The binder covers a patch of a bilaterian receptor serine/threonine kinase where strands carrying tryptophan, leucine and isoleucine meet a proline-bearing loop and a polar turn. The binder is an antibody Fv.

Target: MYWLCRRYRYTSLVSIQTSEPSLLTTPLTPTANDFQPLQLIEIKARGRFGAVWKAQWRNQCVACKVFPLQDRQSWISEHEIYNLPNMQHENVLQFLGTEKRGEGLDTTFWLITEFHQRGSLYDYLKANLVSWNSLCLIAESMVRGLAFLHEPSGSKPPIAHRDFKSKNVLLMNDTTACIADFGLAIKFDPGKKLCENHGQVS

Starting design: VH: QVQLVQSGAEVKKPGASVKVSCKASGYDFIDYSMVWVRQAPGQGLEWMGDLIIQSNKPFYSENFKGRVTMTRDTSTSTVYMELSSLRSEDTAVYYCARAPFLSGIMAHWGQGTLVTVSS VL: DIQMTQSPSSLSASVGDRVTITCQASQDITKYLSWYQQKPGKAPKLLIYYADKLQDGVPSRFSGSGSGQDYTLTISSLQPEDFATYYCLQYYDIQVTFGQGTKLEIK

In silico complex, binder last:
């Protein structure tokens, strides 16, 4: 299991970005940090930058957004939003952490979140029937998430998502949803210029 | 040199709470998880839960869910484990251990903190 | 929860002996298993991770093997400093569980 997942993950990333066979003649020496119990399974979505993978984590699944080296700034920007204080809310996608994988030619930047099998609200509604009552409850949960982002809470600043749409809303169950994809989000810091708070250039 | 330095021994009465600290140094604190493991006198090791430092997301043992809270302070590189509603059977040495993010592999351990619960 | 059963609970062996400790999981844990050594009054020390990977700084006389539900820690030539209690741990499930321990006494 681990060997196949590590090999698949490594090979997939290298084949996507590019390769020069002469630079890969010496095998990397593994360390304890190289034995992550996280296995990329399949691509679930493609965004402006990188791909979102379903990944196996131990006996569960997580979502793994993989950014190539050229999109490092997009990864930084989204990571900064998730790392703001007091960002935990039922209707905001649960952030788990980030990693940097590989070096040189195969460097990638990972953003890891909880996984929702039902996927985006957009895709779910295209493939499934949803009762009016469920749709109303889902909409209410989306609005609660958006209100949370907009309002300051303790040291959490107000946050504008700036890309709020059904493709960026994940369905958690029959009645609740969470907001995802903070790649264009900005925070509002009193006394600072707005451009200083934009982490990623699109 | 990775170091995990825990707070000193504590004596508590039944029904009280205890908060054990674990101060980390020698590595990038946010890149790892912190695991809490306890050991009652003469007994084996028992996992209590872990905390993903970056996201502040905990995963608690069902045996302690409702009584255990794990938090961290990134400005001091310190993790806290609070156990409430203490009983005499909570008398144990409490260890913190560092694991790679999303891993259960505990290569670095604190020195342990003895918590004694007695009436 | 996944139950981890170690065998034997204790054993005695002489310096130079080959020692084997087993660990059985109640379900397939796909090699998400680690082995720890603990001496009295000390924190546990990681020996083996992913069933068969040797942690840096651990003597090569320690090895791990197994898959599925059955795992083994082997000490190929027992040394006086190997007197300790040994624990397996599964980290396949988010609910992590230790085995009950195996006390190894040196004669």
């Amino acid at each position: 299991m681990y060997w196949l997942c590590r090999r698949y993950r490594y090979t997939s990333l290298v084949s996507i970005q590019t390769s020069e066979p002469s630079l890969l003649t010496t095998p990397l020496t593994p360390t304890a940090n190289d034995f992550q119990p996280l296995q990329l399974i399949e691509i679930k979505a493609r965004g402006r930058f990188g791909a979102v993978w379903k990944a196996q984590w131990r006996n569960q699944c997580v979502a793994c957004k993989v950014f190539p080296l050229q999109d490092r700034q997009s990864w930084i920007s989204e990571h900064e939003i998730y790392n703001l204080p007091n960002m935990q809310h039922e209707n905001v996608l649960q952030f788990l952490g980030t990693e940097k994988r590989g070096e040189g030619l195969d460097t990638t930047f990972w953003l890891i979140t909880e996984f929702h099998q039902r996927g985006s609200l957009y895709d779910y509604l295209k493939a499934n029937l949803v009762s009016w009552n469920s749709l109303c409850l889902i909409a209410e949960s989306m609005v609660r998430g958006l209100a949370f982002l907009h309002e300051p809470s303790g040291s959490k600043p107000p946050i504008a998502h700036r890309d709020f749409k059904s493709k960026n809303v994940l369905l958690m169950n029959d009645t609740t949803a969470c907001i995802a994809d903070f790649g264009l989000a900005i925070k509002f810091d009193p006394g600072k210029k707005l451009c200083e708070n934009h982490g990623q250039v699109s | 040199q990775v170091q995990l330095v825990q707070s000193g021994a504590e004596v508590k009465k039944p029904g009280a709470s205890v908060k054990v600290s674990c101060k980390a140094s020698g590595y990038d604190f946010i890149d790892y998880s912190m695991v809490w493991v306890r050991q009652a006198p003469g007994q084996g090791l028992e996992w209590m839960g872990d905390l993903i430092i970056q996201s502040n997301k905990p995963f608690y043992s069902e045996n302690f869910k409702g009584r255990v809270t794990m938090t961290r302070d990134t400005s001091t590189s310190t993790v806290y484990m609070e156990l409430s509603s203490l009983r005499s059977e909570d008398t144990a040495v409490y260890y913190c251990a560092r694991a790679p993010f999303l891993s259960g592999i505990m290569a670095h351990w604190g020195q342990g903190t003895l918590v004694t619960v007695s009436s | 929860d996944i139950q981890m059963t170690q065998s034997p609970s204790s054993l005695s062996a002489s310096v130079g002996d080959r020692v084997t400790i087993t660990c059985q999981a109640s379900q397939d844990i796909t090699k998400y298993l680690s082995w720890y050594q603990q001496k009295p009054g000390k924190a546990p020390k990681l020996l083996i991770y992913y069933a068969d990977k040797l942690q840096d700084g651990v003597p090569s006389r320690f090895s791990g093997s197994g898959s599925g539900q059955d795992y083994t820690l082997t000490i190929s030539s027992l040394q006086p400093e190997d007197f300790a209690t040994y624990y397996c741990l599964q980290y396949y499930d988010i609910q992590v569980t230790f085995g009950q321990g195996t006390k190894l006494e040196i004669k």

All structures and effects described here come from computation, not measurement, and real binding may differ. Numbering is sequential along each chain. Binder residues are marked VH or VL, and unmarked residues belong to the target. Each step makes a mutation in the template, the best design so far.

## Step 1: VH Phe101

Q: Does VH F101M bind more tightly or more loosely than the template?

A: Far more loosely, by prediction. The CDR-H3 phenylalanine lies across Leu96, Gly97, Glu99 and Ile112, while methionine keeps only Gly97. VL Tyr91 gains Pro37 and VL Tyr49 loses Ala32. A broad ring probably covers these strands better than a thin, flexible chain.

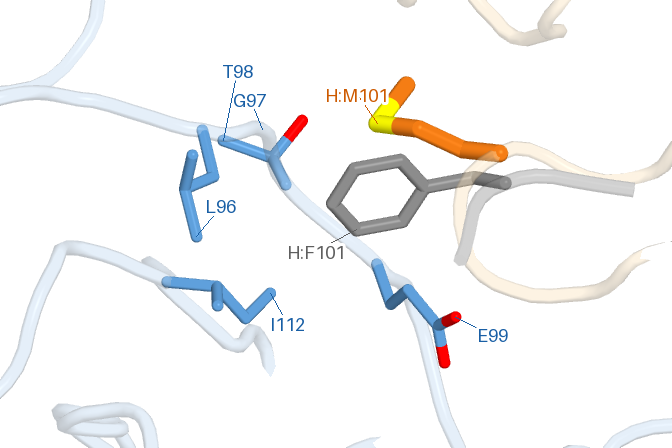
VH F101M beside Leu96, Gly97, Glu99 and Ile112, with the old side chain gray, the new one orange and target residues blue. These views use one predicted model apiece and draw its polar contacts as dashes; some don't hold up in repeat predictions, and the text doesn't count them.

## Step 2: VH Lys57

Q: Is VH K57S going to bind worse?

A: Yes, it is predicted to be much worse. This CDR-H2 lysine rests against Gln94 and Leu96, and with serine no reliable complex emerges. Serine may be too short to replace that packing.

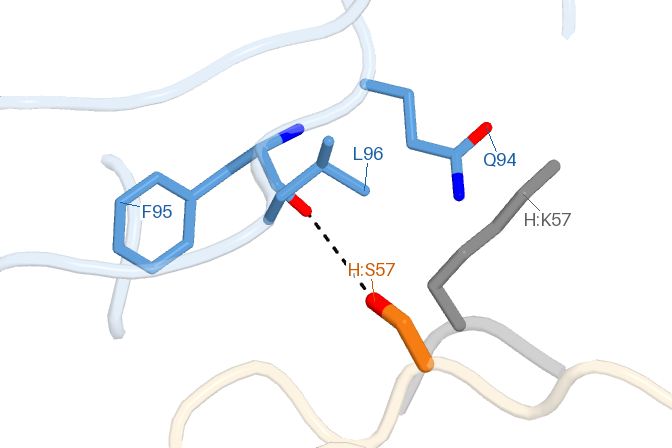
VH K57S near Gln94, Phe95 and Leu96.

## Step 3: VH Ser103

Q: Is it correct that VH S103E outperforms the template?

A: Yes, in the model it does. The CDR-H3 serine only grazes Pro37 and Arg58, whereas glutamate settles against Pro37. Its extra length plausibly improves the fit, even though VL Tyr49 lets go of Ala32 and Phe35. This variant becomes the template.

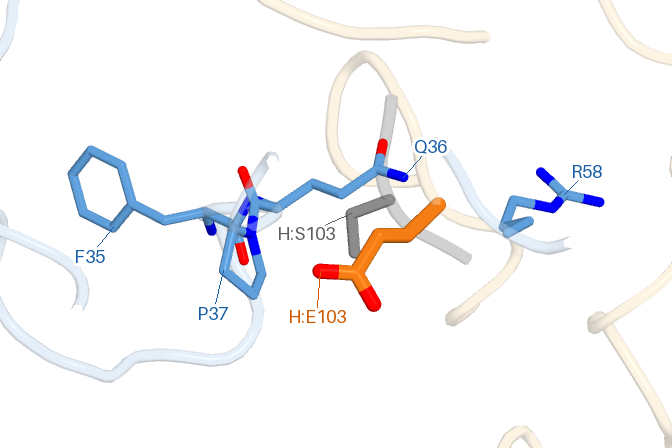
VH S103E near Phe35, Pro37 and Arg58.

## Step 4: VH Ala107

Q: Would VH A107E change binding?

A: Yes, binding is predicted to be stronger. Neither alanine nor glutamate at this CDR-H3 position touches the target consistently, so contacts do not explain the gain. The template now carries both VH S103E and VH A107E.

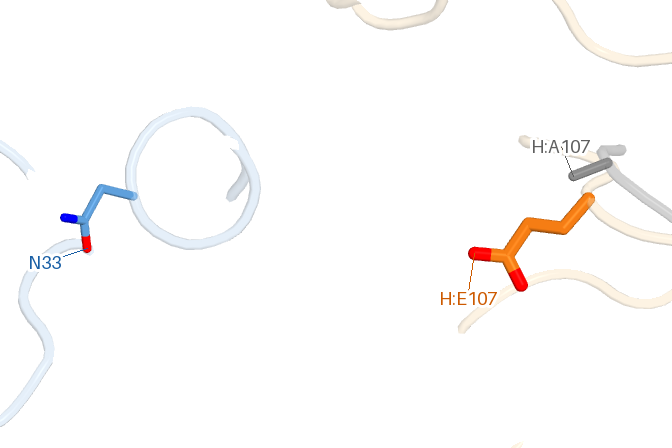
VH A107E with Asn33.

## Step 5: VH Ser55

Q: Would VH S55L make the binder better?

A: Probably not; the prediction is far worse. The CDR-H2 serine nestles against Phe95 and Leu96 and hydrogen-bonds to the Leu96 backbone. Leucine yields no dependable pose, perhaps because it is bulkier and lacks the hydroxyl.

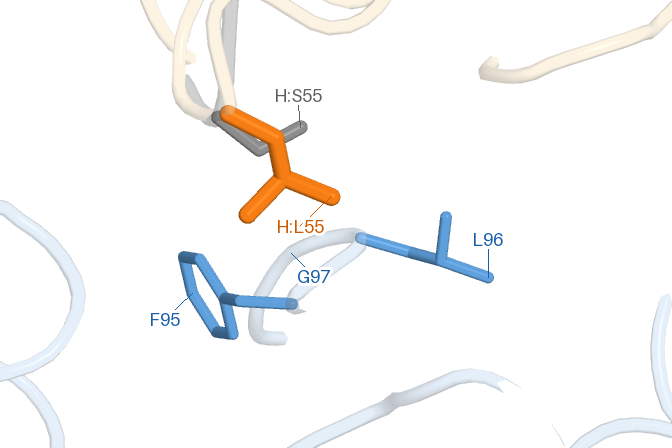
VH S55L laid onto the template's pose, near Phe95, Leu96 and Gly97.

## Step 6: VH Leu102

Q: How would a binder carrying VH L102W fare?

A: It is expected to fare much worse. The CDR-H3 leucine sits among Leu38, Trp57 and Ile112, with a backbone hydrogen bond to Trp57. Tryptophan keeps these and adds a hydrogen bond to Glu99, but the binder shifts and VH Phe101 loses Glu99. The large ring seems to fit only at its neighbour's expense.

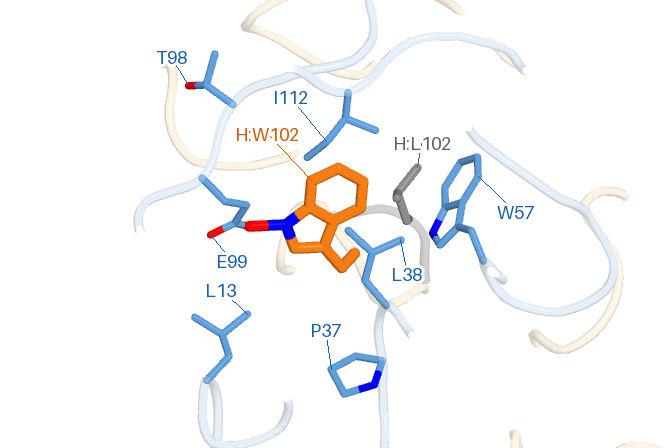
VH L102W among Leu38, Trp57, Glu99 and Ile112.

## Step 7: VL Tyr32

Q: Does VL Y32A tighten or loosen binding?

A: It loosens predicted binding. The CDR-L1 tyrosine leans on Arg58, while alanine makes no lasting contact. The pose moves: VL Lys53 gains Phe35, VH Leu102 loses Ile112 and VH Glu103 loses Phe35. The ring may help brace the whole arrangement.

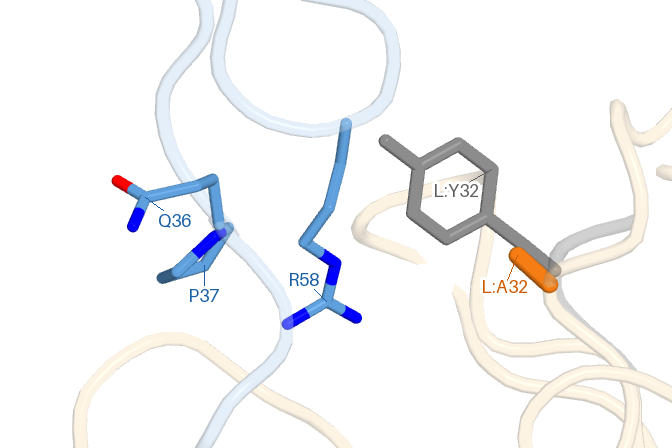
VL Y32A near Gln36, Pro37 and Arg58.

## Step 8: VH Glu103

Q: Will VH E103N bind worse than the template?

A: Yes, according to the model. In the current template, glutamate touches both Phe35 and Pro37. Asparagine keeps Pro37 and hydrogen-bonds to the Ala32 backbone, but loses Phe35.

The binder also shifts. VH Pro100 gains Asn33, VL Lys53 gains Phe35, VL Tyr32 trades Arg58 for Pro37, and VH Leu102 loses Leu38. Glutamate's reach, and possibly its charge, seems to suit this loop better.

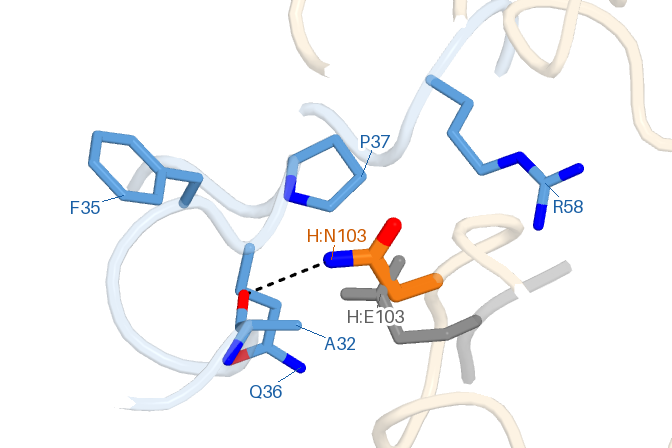
VH E103N near Ala32, Phe35 and Pro37.

## Step 9: VL Ile94

Q: Is it fair to say that VL I94M beats the template?

A: No, predicted binding is on par, and the template stays. The CDR-L3 isoleucine contacts Trp57 and Gln60, and methionine keeps both while adding Arg58. Either hydrophobic side chain appears adequate.

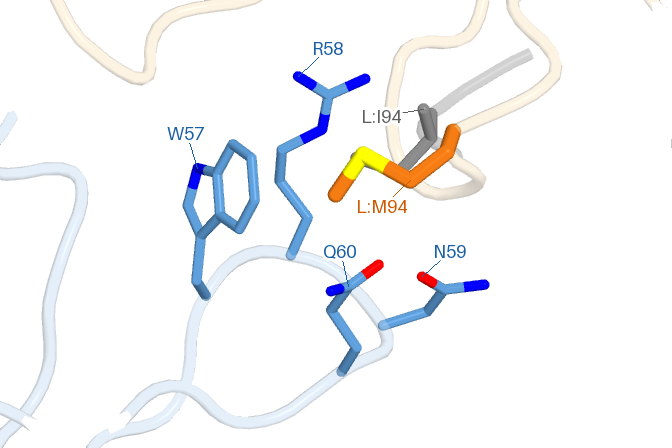
VL I94M beside Trp57, Arg58 and Gln60.

## Step 10: VH Ser55

Q: Would VH S55N make any difference to binding?

A: Yes, modelled binding is far weaker. Asparagine hydrogen-bonds to the backbones of Phe95 and Leu96 but gives up serine's packing on Leu96. VH Lys57 gains a hydrogen bond to Gln94, while VH Asn56 loses its backbone bond to Gln88. Together with the leucine result, this suggests that space is tight even for a polar group.

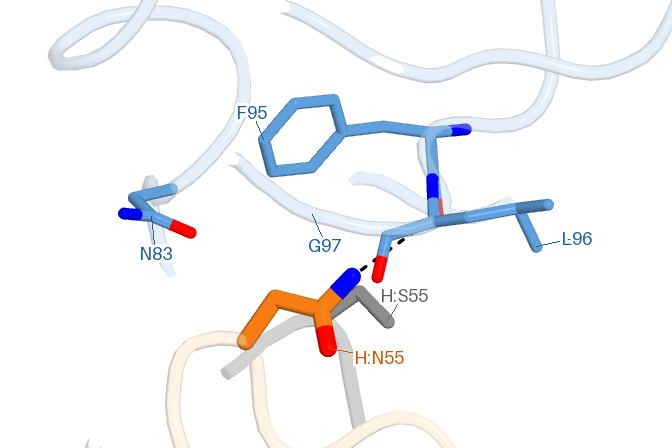
VH S55N near Asn83, Phe95 and Leu96.

## Step 11: VH Leu102

Q: Would VH L102A improve the binder?

A: Probably not; it looks much worse in the model. Alanine still touches Trp57 but loses Leu38 and Ile112. The pose shifts, and the backbone hydrogen bond moves from Trp57 to Arg58. A methyl group likely leaves this hydrophobic site underfilled.

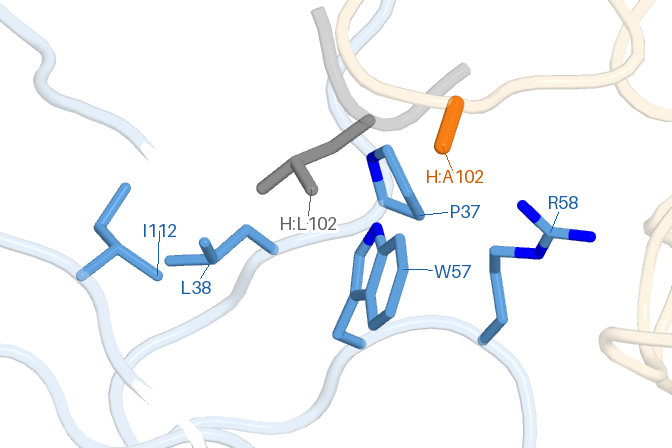
VH L102A among Leu38, Trp57, Arg58 and Ile112.

## Step 12: VL Tyr49

Q: Were the binder to carry VL Y49R, how would it compare?

A: Its predicted binding is about level with the template, which is retained. This framework tyrosine lies against Phe35 in the current template, while arginine finds no regular partner. That aromatic contact apparently contributes little.

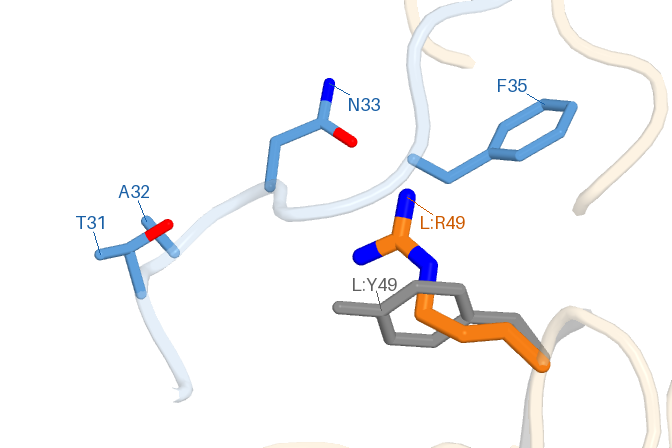
VL Y49R near Ala32, Asn33 and Phe35.

## Step 13: VH Ser55

Q: Is binding tighter or looser with VH S55D?

A: It is predicted to be far looser. Serine's close fit against Phe95 and Leu96 gives way to a complex that cannot be placed with confidence. Aspartate, like leucine and asparagine, is probably too large, and burying its charge could add to the cost.

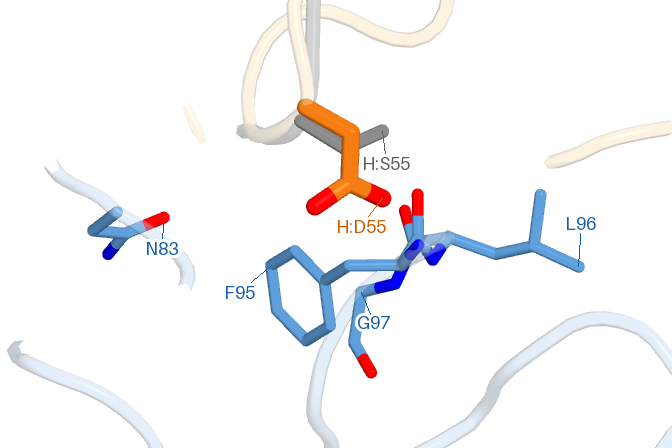
VH S55D laid onto the template's pose, near Asn83, Phe95 and Leu96.

## Step 14: VH Leu102

Q: Is VH L102F going to weaken binding?

A: Yes, greatly, by prediction. Phenylalanine keeps leucine's partners and the backbone bond to Trp57, yet the binder moves. VH Phe101 loses Ile112, and VH Glu103 loses Phe35 as VL Lys53 gains it. With alanine and both aromatics faring badly, the site seems to need leucine's size and shape.

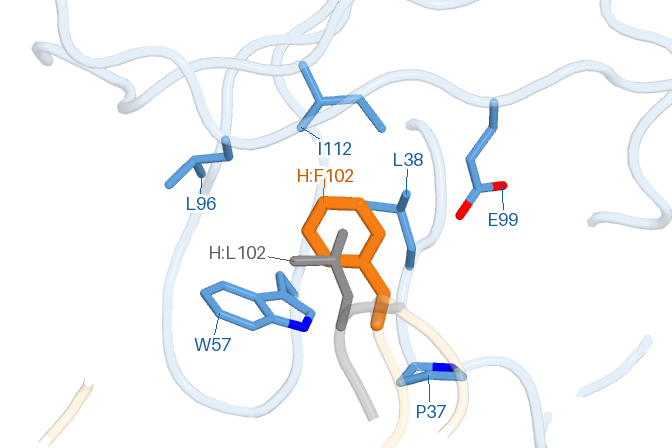
VH L102F among Leu38, Trp57 and Ile112.

## Step 15: VH Lys57

Q: Does VH K57T outperform the template?

A: No, it is predicted to underperform. Lysine now rests on Gln94 alone. Threonine keeps that contact and adds hydrogen bonds to Gln94 and the Phe95 backbone, so contacts do not account for the loss. Lysine's length or charge may matter, since serine lacks both too.

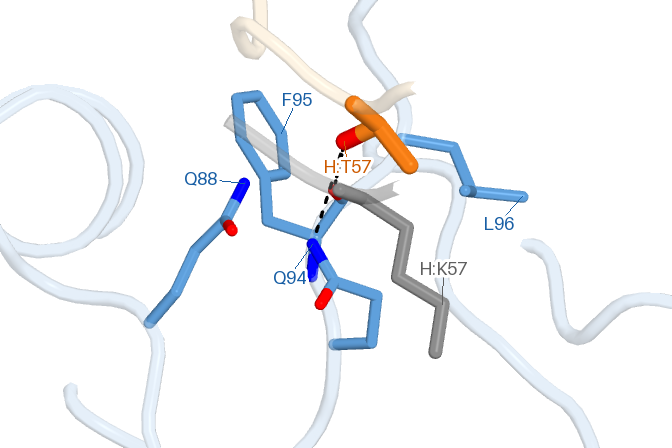
VH K57T near Gln88, Gln94 and Phe95.

## Step 16: VL Tyr92

Q: Would VL Y92F leave the binder binding any differently?

A: Essentially not, in the model, so the template stays. In CDR-L3, both rings lie against Arg58 and Asn59, and both residues form a backbone-to-backbone hydrogen bond with Asn59. The hydroxyl appears dispensable.

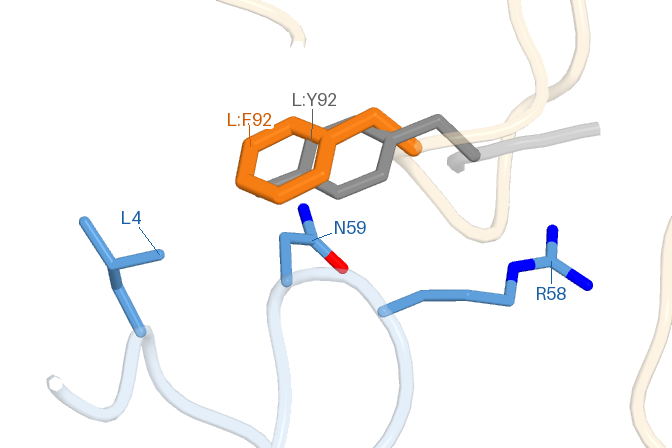
VL Y92F beside Arg58 and Asn59.

## What this target wants

The best design carries VH S103E and VH A107E and is predicted to bind far better than the starting design.

Final design: VH: QVQLVQSGAEVKKPGASVKVSCKASGYDFIDYSMVWVRQAPGQGLEWMGDLIIQSNKPFYSENFKGRVTMTRDTSTSTVYMELSSLRSEDTAVYYCARAPFLEGIMEHWGQGTLVTVSS VL: DIQMTQSPSSLSASVGDRVTITCQASQDITKYLSWYQQKPGKAPKLLIYYADKLQDGVPSRFSGSGSGQDYTLTISSLQPEDFATYYCLQYYDIQVTFGQGTKLEIK

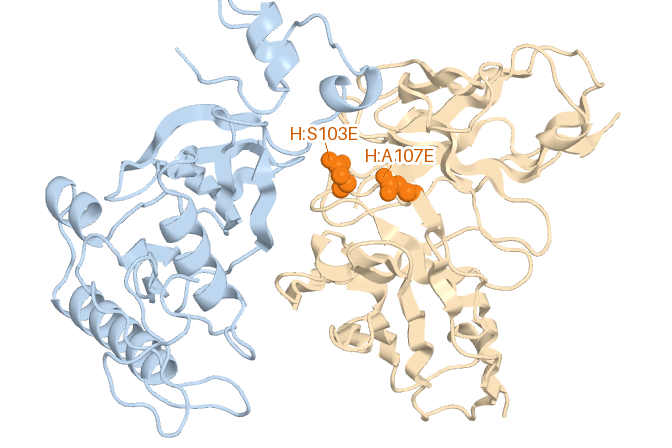
The final complex, with the target pale blue, the binder pale orange and the side chains that differ from the start as orange spheres.

The predictions favor a closely fitted hydrophobic centre in CDR-H3: a broad ring at VH 101 over the strand bearing Leu96, and leucine at VH 102 among Leu38, Trp57 and Ile112. They also favor glutamate at VH 103, against Phe35 and Pro37, and at VH 107, for reasons the contacts leave open.

In CDR-H2, they favor a small serine at VH 55 against the Leu96 backbone and a long lysine at VH 57 beside Gln94. VL 32 does better with tyrosine against Arg58 than with alanine, while VL 49, 92 and 94 tolerate the replacements tried.

The changes to avoid are enlarging VH 55, shortening VH 57 or 103, removing the rings at VH 101 or VL 32, and making VH 102 tiny or aromatic. Added hydrogen bonds repeatedly accompany weaker predicted binding here, so they are no substitute for a good fit.